Scientist: The target is the Vibrio sulfur relay protein TusB: MLHIIKTIDAIEDSLLFSHLDDQFILVEDAVYGLISQKVLNGPIKDHLDHCYALAQDVQARGLDVQSIFKSQLVDFDAFVGLTEMHIQTMTWE

The starting nanobody, numbered sequentially, is: QVQLQESGGGLVQAGGSLRLSCAASGNSFSTNRMGWYRQAPGKEREFVAAINVFRYANYADSVKGRFTISRDNAKNTVYLQMNSLKPEDTAVYYCASGFDLYWGQGTQVTVSS

A model of the two together, with the target as the first chain:
Amino acid sequence: MLHIIKTIDAIEDSLLFSHLDDQFILVEDAVYGLISQKVLNGPIKDHLDHCYALAQDVQARGLDVQSIFKSQLVDFDAFVGLTEMHIQTMTWE
Amino acid sequence: QVQLQESGGGLVQAGGSLRLSCAASGNSFSTNRMGWYRQAPGKEREFVAAINVFRYANYADSVKGRFTISRDNAKNTVYLQMNSLKPEDTAVYYCASGFDLYWGQGTQVTVSS
């Protein structure tokens, strides 16, 4: 399942609902989590290898993400690719 | 749980090339970002390169243009092609997943002047 996460407050619930092989994408205001040590050191820490962020939303907010996370910034083509890897999607707000 | 095994290290003259391999086992390789880190004697471990499942890669500034990370999902293997090696590249190279949660044993790369 792909989890599309629109807010920081929704991150924890999406992780609790998730199963093995699920992936996550931060969109809209959820991308602010990438510059929050509280968020990065919280439950998402063990999921960052399969957690992405929409590059457009990061750029629109002027966020300067750490270089080690830059491989997880994806454009719309890669976002479509994530949706094609999974039969189901769930949106969290 | 993931197990990582690096290979391909060795002694090489400055300007030479090496190709490192990392064989991964476990249930996460095809859905995960993979990375390479290195640690020189007396220094902290540093980021070298990472690659996501779509083969988008990023590199530390010190290796851009010289190193190339790649992956073969059918073989569960990540590669690091290292060209134009410098003595400053001498380190133990680690394959990693979970950013820094799971590490291989490391492979020694020594670049002589």
């Amino acid at each position: 399942m792909l989890h599309i996460i629109k807010t920081i407050d929704a991150i924890e619930d999406s992780l609790l609902f998730s199963h093995l092989d699920d992936q996550f994408i931060l969109v809209e205001d959820a991308v602010y989590g990438l510059i929050s040590q509280k968020v990065l050191n919280g439950p998402i820490k063990d999921h960052l290898d399969h957690c992405y962020a929409l590059a457009q939303d990061v750029q629109a907010r002027g966020l300067d993400v750490q270089s080690i996370f830059k491989s997880q910034l994806v454009d719309f083509d890669a976002f479509v690719g994530l949706t094609e890897m999974h039969i189901q999607t769930m949106t969290w707000e | 749980q993931v197990q990582l095994q690096e290979s391909g290290g060795g002694l090489v003259q400055a300007g030479g090339s090496l190709r490192l391999s990392c064989a991964a086992s476990g249930n996460s390789f095809s859905t995960n970002r993979m990375g390479w880190y290195r640690q020189a004697p007396g220094k902290e471990r540093e980021f070298v390169a990472a690659i996501n499942v779509f083969r988008y890669a990023n590199y530390a500034d010190s290796v851009k243009g010289r190193f190339t990370i790649s992956r073969d999902n059918a073989k569960n293997t990540v590669y690091l092609q290292m060209n134009s090696l410098k003595p400053e590249d001498t380190a133990v190279y680690y394959c990693a997943s979970g950013f820094d949660l799971y590490w291989g044993q490391g492979t020694q790369v020594t670049v002589s002047s």

How does it sit?

Colleague: Binder CDR1 meets target Q23, D49 and H50, with R33 also hydrogen-bonding to target S71 and the I68 backbone. In CDR2, F54 and Y56 lie against the helix bearing target A78. In CDR3, F99 nestles among target L48, D49, I68, F69 and Q72. All structures and binding verdicts here come from computation, not measurement.

Scientist: Would N32Y likely compromise the binder's hold?

Colleague: Yes, a weaker hold is predicted. The asparagine touches target D49 and hydrogen-bonds to H50. Tyrosine yields no reliable pose, perhaps because this loop, as it stands, cannot accommodate the ring.

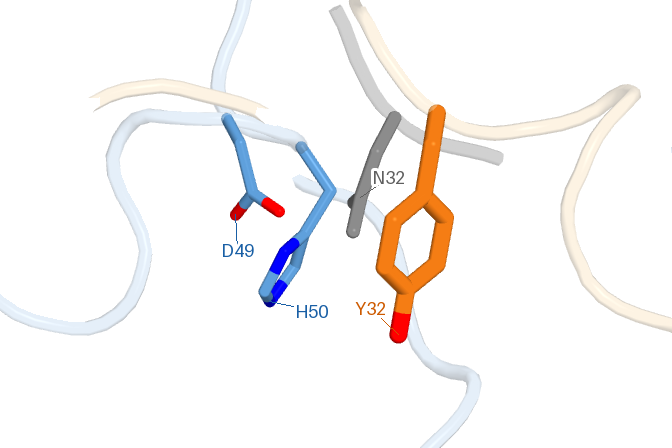
N32Y beside target D49 and H50, with the old side chain gray, the new orange and target residues blue. Dashes in these pictures mark polar contacts in a single prediction; some don't hold up in repeat predictions, and the text doesn't count them.

Scientist: Evaluate N58E: better, worse or equivalent?

Colleague: Predicted worse. This CDR2 asparagine hydrogen-bonds to the backbone of target S67 and S71. Glutamate, longer and unable to donate hydrogen bonds, may fit poorly, and the placement becomes uncertain.

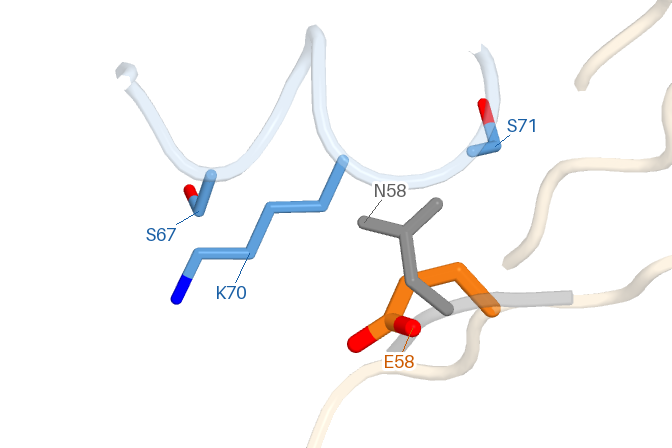
N58E near target S67, K70 and S71.

Scientist: How do you rate V53I, in CDR2?

Colleague: Beneficial, by prediction. Valine only grazes target Y52, while isoleucine rests against both Y52 and M85, probably burying more hydrophobic surface. It enters the working design.

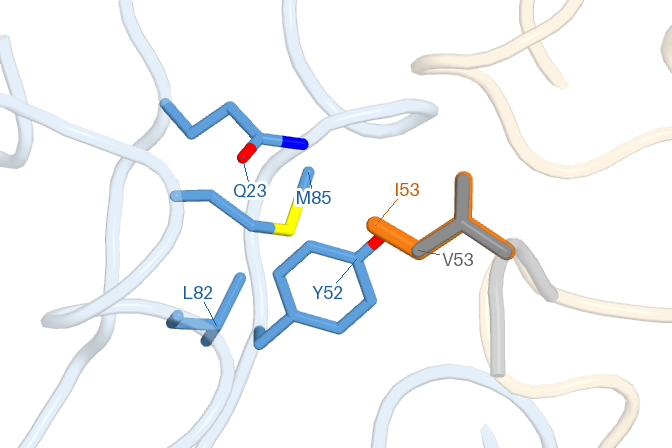
V53I near target Y52 and M85.

Scientist: Is it true that Y59W binds more poorly than the working design?

Colleague: No, predicted binding is comparable. Either ring merely brushes target S67, so the tyrosine stays.

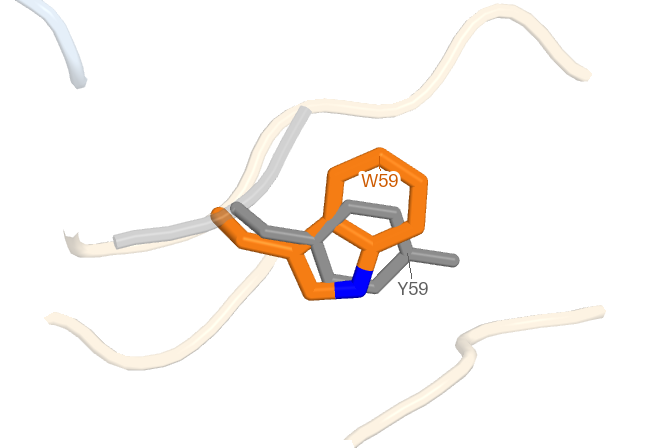
Y59W, with no target residue close enough to draw.

Scientist: Is T31I with N58G worth synthesizing for tighter binding?

Colleague: Likely yes: the predicted gain is large, and both are kept. Position 31 loses its backbone hydrogen bond to target Q23, and glycine gives up the asparagine's bonds. Binder N32 and R33 lose some CDR1 contacts too, but F29 gains target D21 and H50, and framework F47 gains S67. Glycine may let the binder settle differently, though this trial cannot apportion credit.

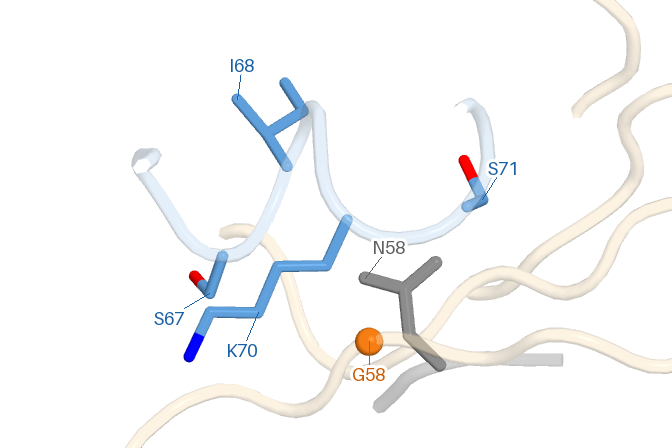
N58G near target S67, K70 and S71.

Scientist: Would Y56P loosen the grip?

Colleague: Yes, severely, in the prediction. The tyrosine now lies along target L73, V74 and D75, hydrogen-bonding to D75. Proline lacks the reach and the hydroxyl, and only skims target K70, S71 and L73.

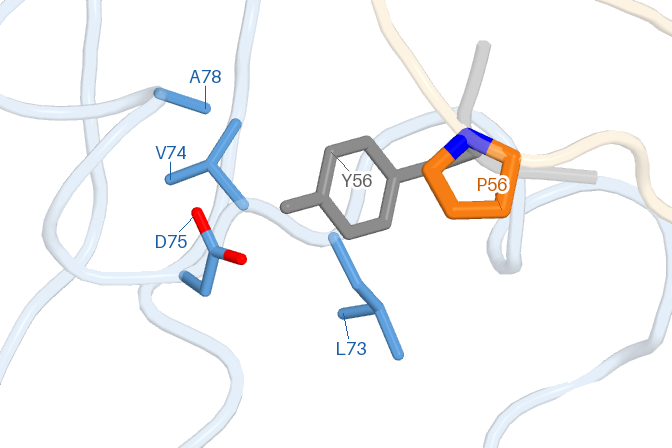
Y56P near target L73, V74 and D75.

Scientist: Evaluate N32Y on the current working design.

Colleague: A worse binder, computationally. The asparagine now lightly touches target Q23, D49 and Y52, and tyrosine just grazes D49. Binder F29 also leaves target D21 and H50, which may explain the loss.

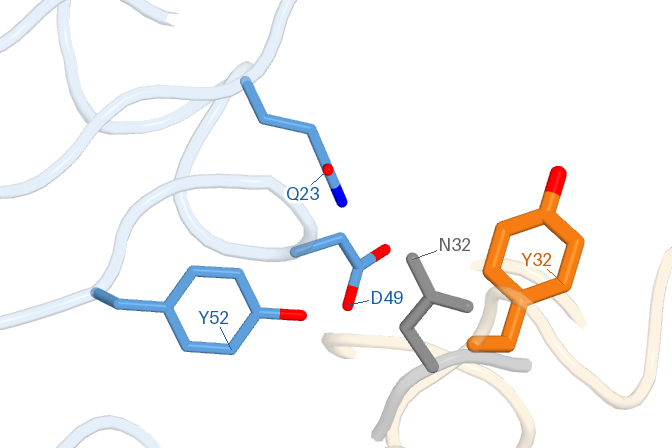
N32Y near target Q23, D49 and Y52.

Scientist: Rate R33Y together with G58D.

Colleague: Most likely very harmful, with no dependable pose predicted. The arginine's bonds to target I68 and S71 are at stake, and aspartate adds bulk and charge where glycine sits near target S67. Either could be responsible.

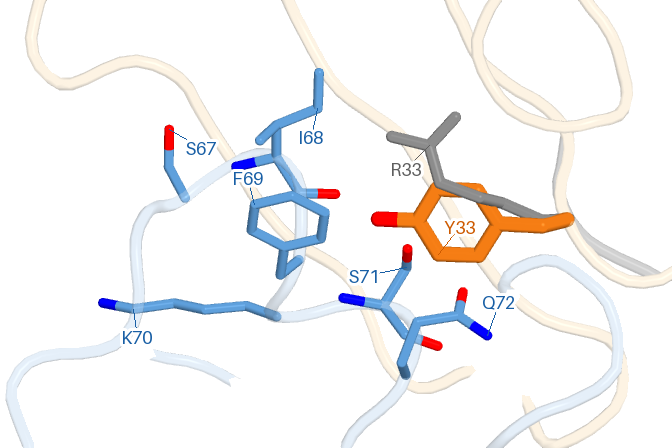
R33Y laid onto the earlier design's pose, near target I68, S71 and Q72.

Scientist: Am I right that G58H binds more poorly?

Colleague: Yes, far more poorly, as modelled. Histidine presses on target S67 and K70, which glycine scarcely touches, but binder F47 loses target S67 and Y56 loses L73. The ring may wedge the surfaces apart.

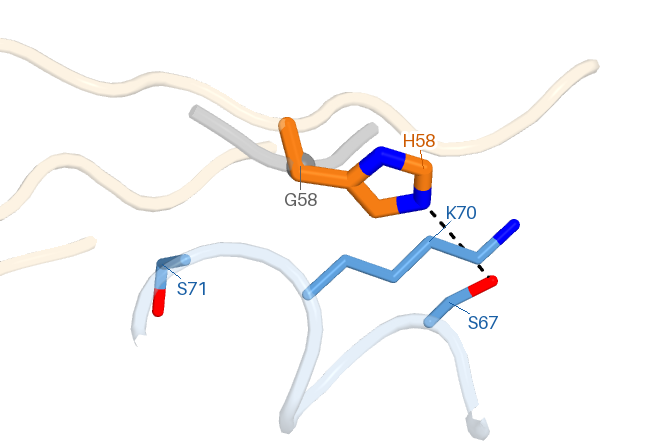
G58H near target S67, K70 and S71.

Scientist: Is N52T with F99D worth making?

Colleague: No, it is expected to bind much worse, and no clear pose emerges. Binder N52 hydrogen-bonds to the target S71 backbone, and F99 contacts target L48, F69 and Q72. Putting a charge in that largely greasy site looks costly, though the threonine may contribute.

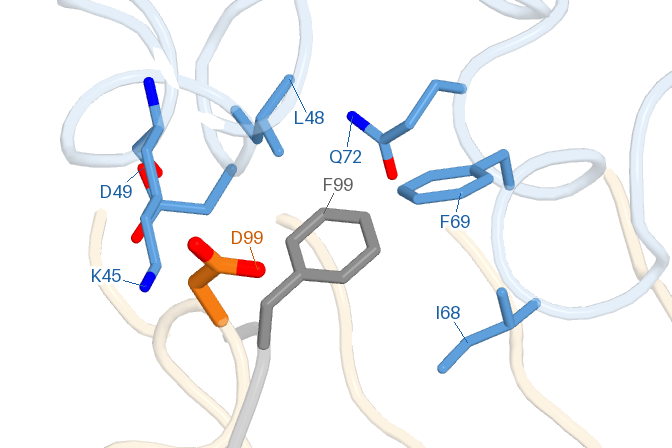
F99D laid onto the earlier design's pose, near target L48, F69 and Q72.

Scientist: Would S30R, in CDR1, compromise the hold?

Colleague: Unlikely; it is predicted to tighten. Serine hardly reaches target D49, whereas the long, positive arginine forms a salt bridge with it and hydrogen-bonds to the D46 backbone. Binder Y37 also picks up target I68. R30 joins the working design.

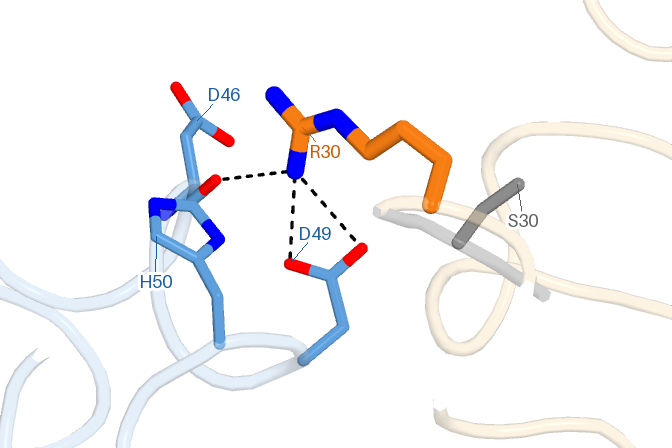
S30R near target D46, D49 and H50.

Scientist: Better, worse or equivalent: N52H with Y56L?

Colleague: Predicted far worse, without a trustworthy pose. Leucine cannot reproduce the tyrosine's side-chain hydrogen bonding at target D75, and histidine may disturb the bond to target S71. Their effects cannot be separated.

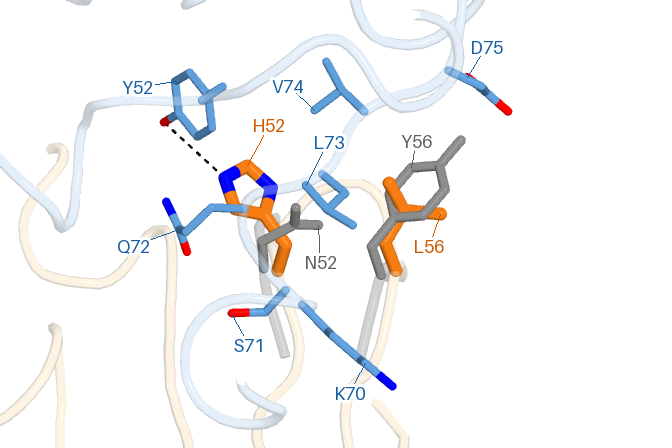
Y56L and N52H near target S71, V74 and D75.

Scientist: Rate D100G, in CDR3.

Colleague: Neutral, the prediction suggests. Neither residue keeps a lasting target contact. Binder R30 loses its bond to target D46 and Y37 leaves I68, apparently at little cost. The aspartate stays.

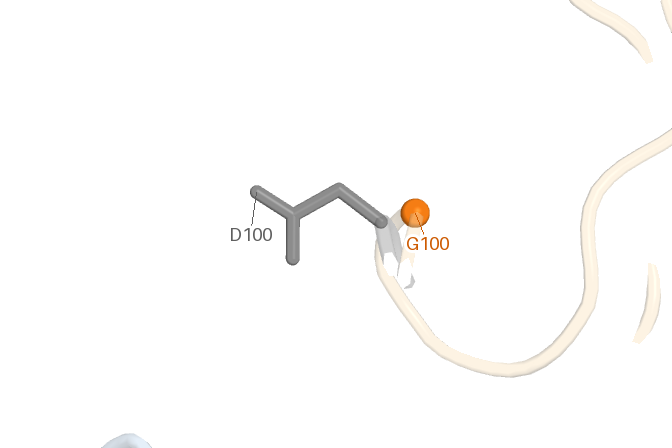
D100G, with no target residue close enough to draw.

Scientist: Is it true that F54Y weakens binding?

Colleague: Yes, the predicted drop is steep and the pose uncertain. Phenylalanine sits against target Y52, A78 and L82, a hydrophobic patch that may offer an added hydroxyl neither room nor a partner.

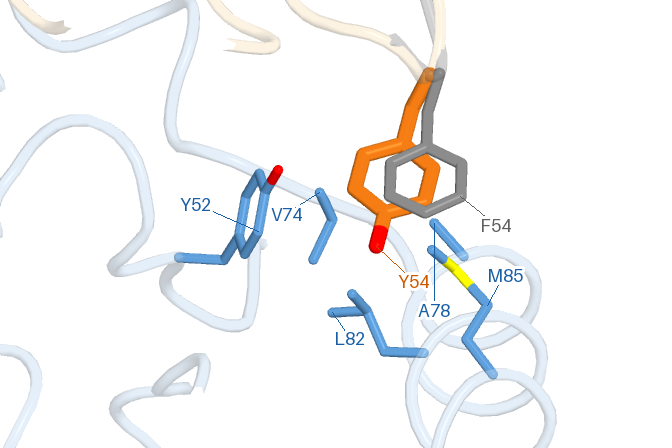
F54Y laid onto the earlier design's pose, near target Y52, A78 and L82.

Scientist: Should I synthesize R30K with F99Y?

Colleague: No, predicted binding is much worse. Lysine keeps the salt bridge to target D49 but loses the D46 bond. Tyrosine adds hydrogen bonds to target Q72 and the I68 backbone, yet packs against neither I68 nor D49. Burying its hydroxyl may be costly, but neither substitution is isolated.

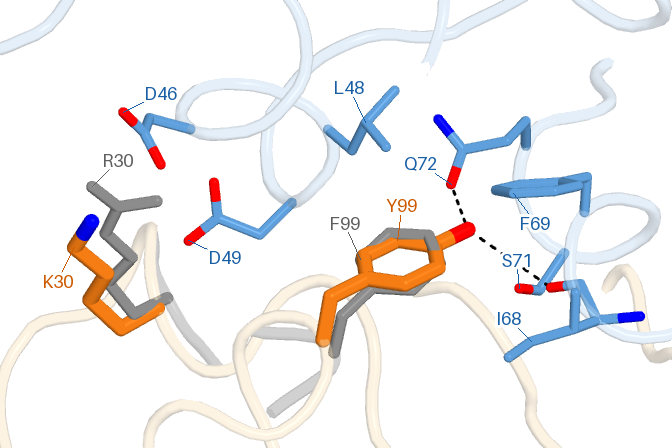
F99Y and R30K near target D46, D49, I68 and Q72.

Scientist: Would R33P with G58S compromise the hold?

Colleague: Yes, a large loss is predicted. Proline touches target D49 and Q72 but forfeits the arginine's bonds to I68 and S71. Serine gains a bond to the target S67 backbone, yet may crowd that spot. The blame could lie with either.

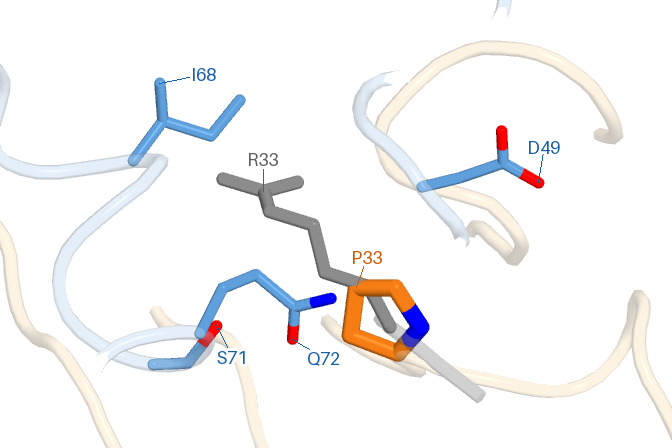
R33P near target D49, I68, S71 and Q72.

Scientist: Evaluate N32Y with R30 in place.

Colleague: Predicted better, so it is kept. Where asparagine only brushes the target, tyrosine now lies against Q23 and H50. Binder R33 gains target D49, F54 gains G81 and Y56 gains A78. Only S30R distinguishes this from the previous N32Y trial, so the arginine may hold the loop in a way that suits the ring.

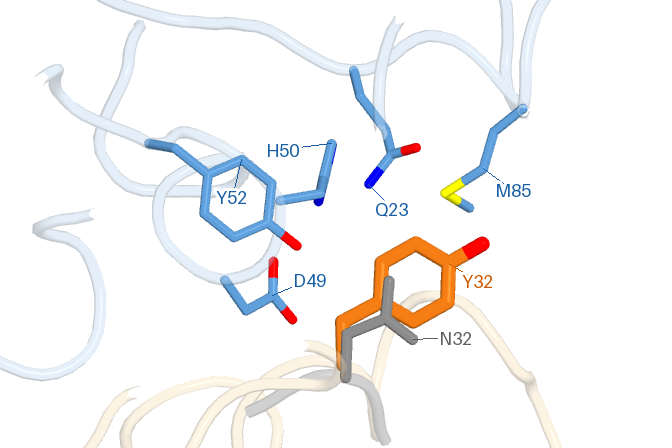
N32Y near target Q23, D49 and H50.

Scientist: Which design comes out best overall?

Colleague: That one, carrying S30R, T31I, N32Y, V53I and N58G. It has a confidently modelled interface and is predicted to bind far better than the start: QVQLQESGGGLVQAGGSLRLSCAASGNSFRIYRMGWYRQAPGKEREFVAAINIFRYAGYADSVKGRFTISRDNAKNTVYLQMNSLKPEDTAVYYCASGFDLYWGQGTQVTVSS

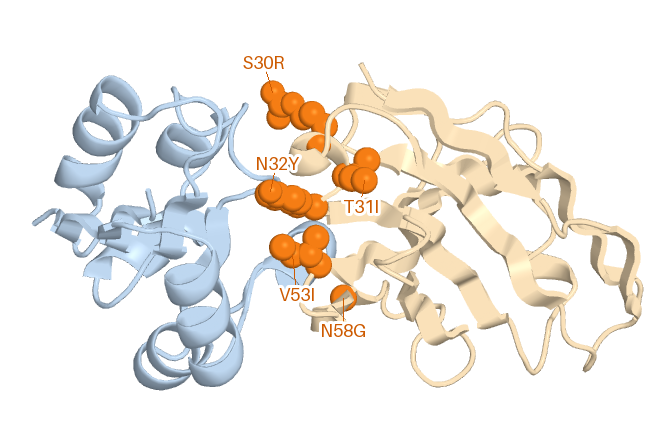
The final complex, target pale blue and binder pale orange, with side chains that differ from the start as orange spheres.

Scientist: So what does this target want?

Colleague: The predictions favor hydrophobic side chains on two patches: binder I53 and F54 around target Y52, A78, L82 and M85, and binder F99 among target L48, I68 and F69. Around these, they favor binder R30 pairing with target D49, Y56 hydrogen-bonding to target D75, and R33 and N52 bonding near target S71. Binder F29 and Y32 cover target H50, though tyrosine at 32 helps only with R30 present.

They disfavor bulk at binder position 58, a hydroxyl at 54 and proline at 56. Replacing R33, N52 or F99 also looks risky, although each is changed only in paired substitutions. New hydrogen bonds alone do not ensure a predicted gain, and the substitutions at peripheral positions 59 and 100 make little difference.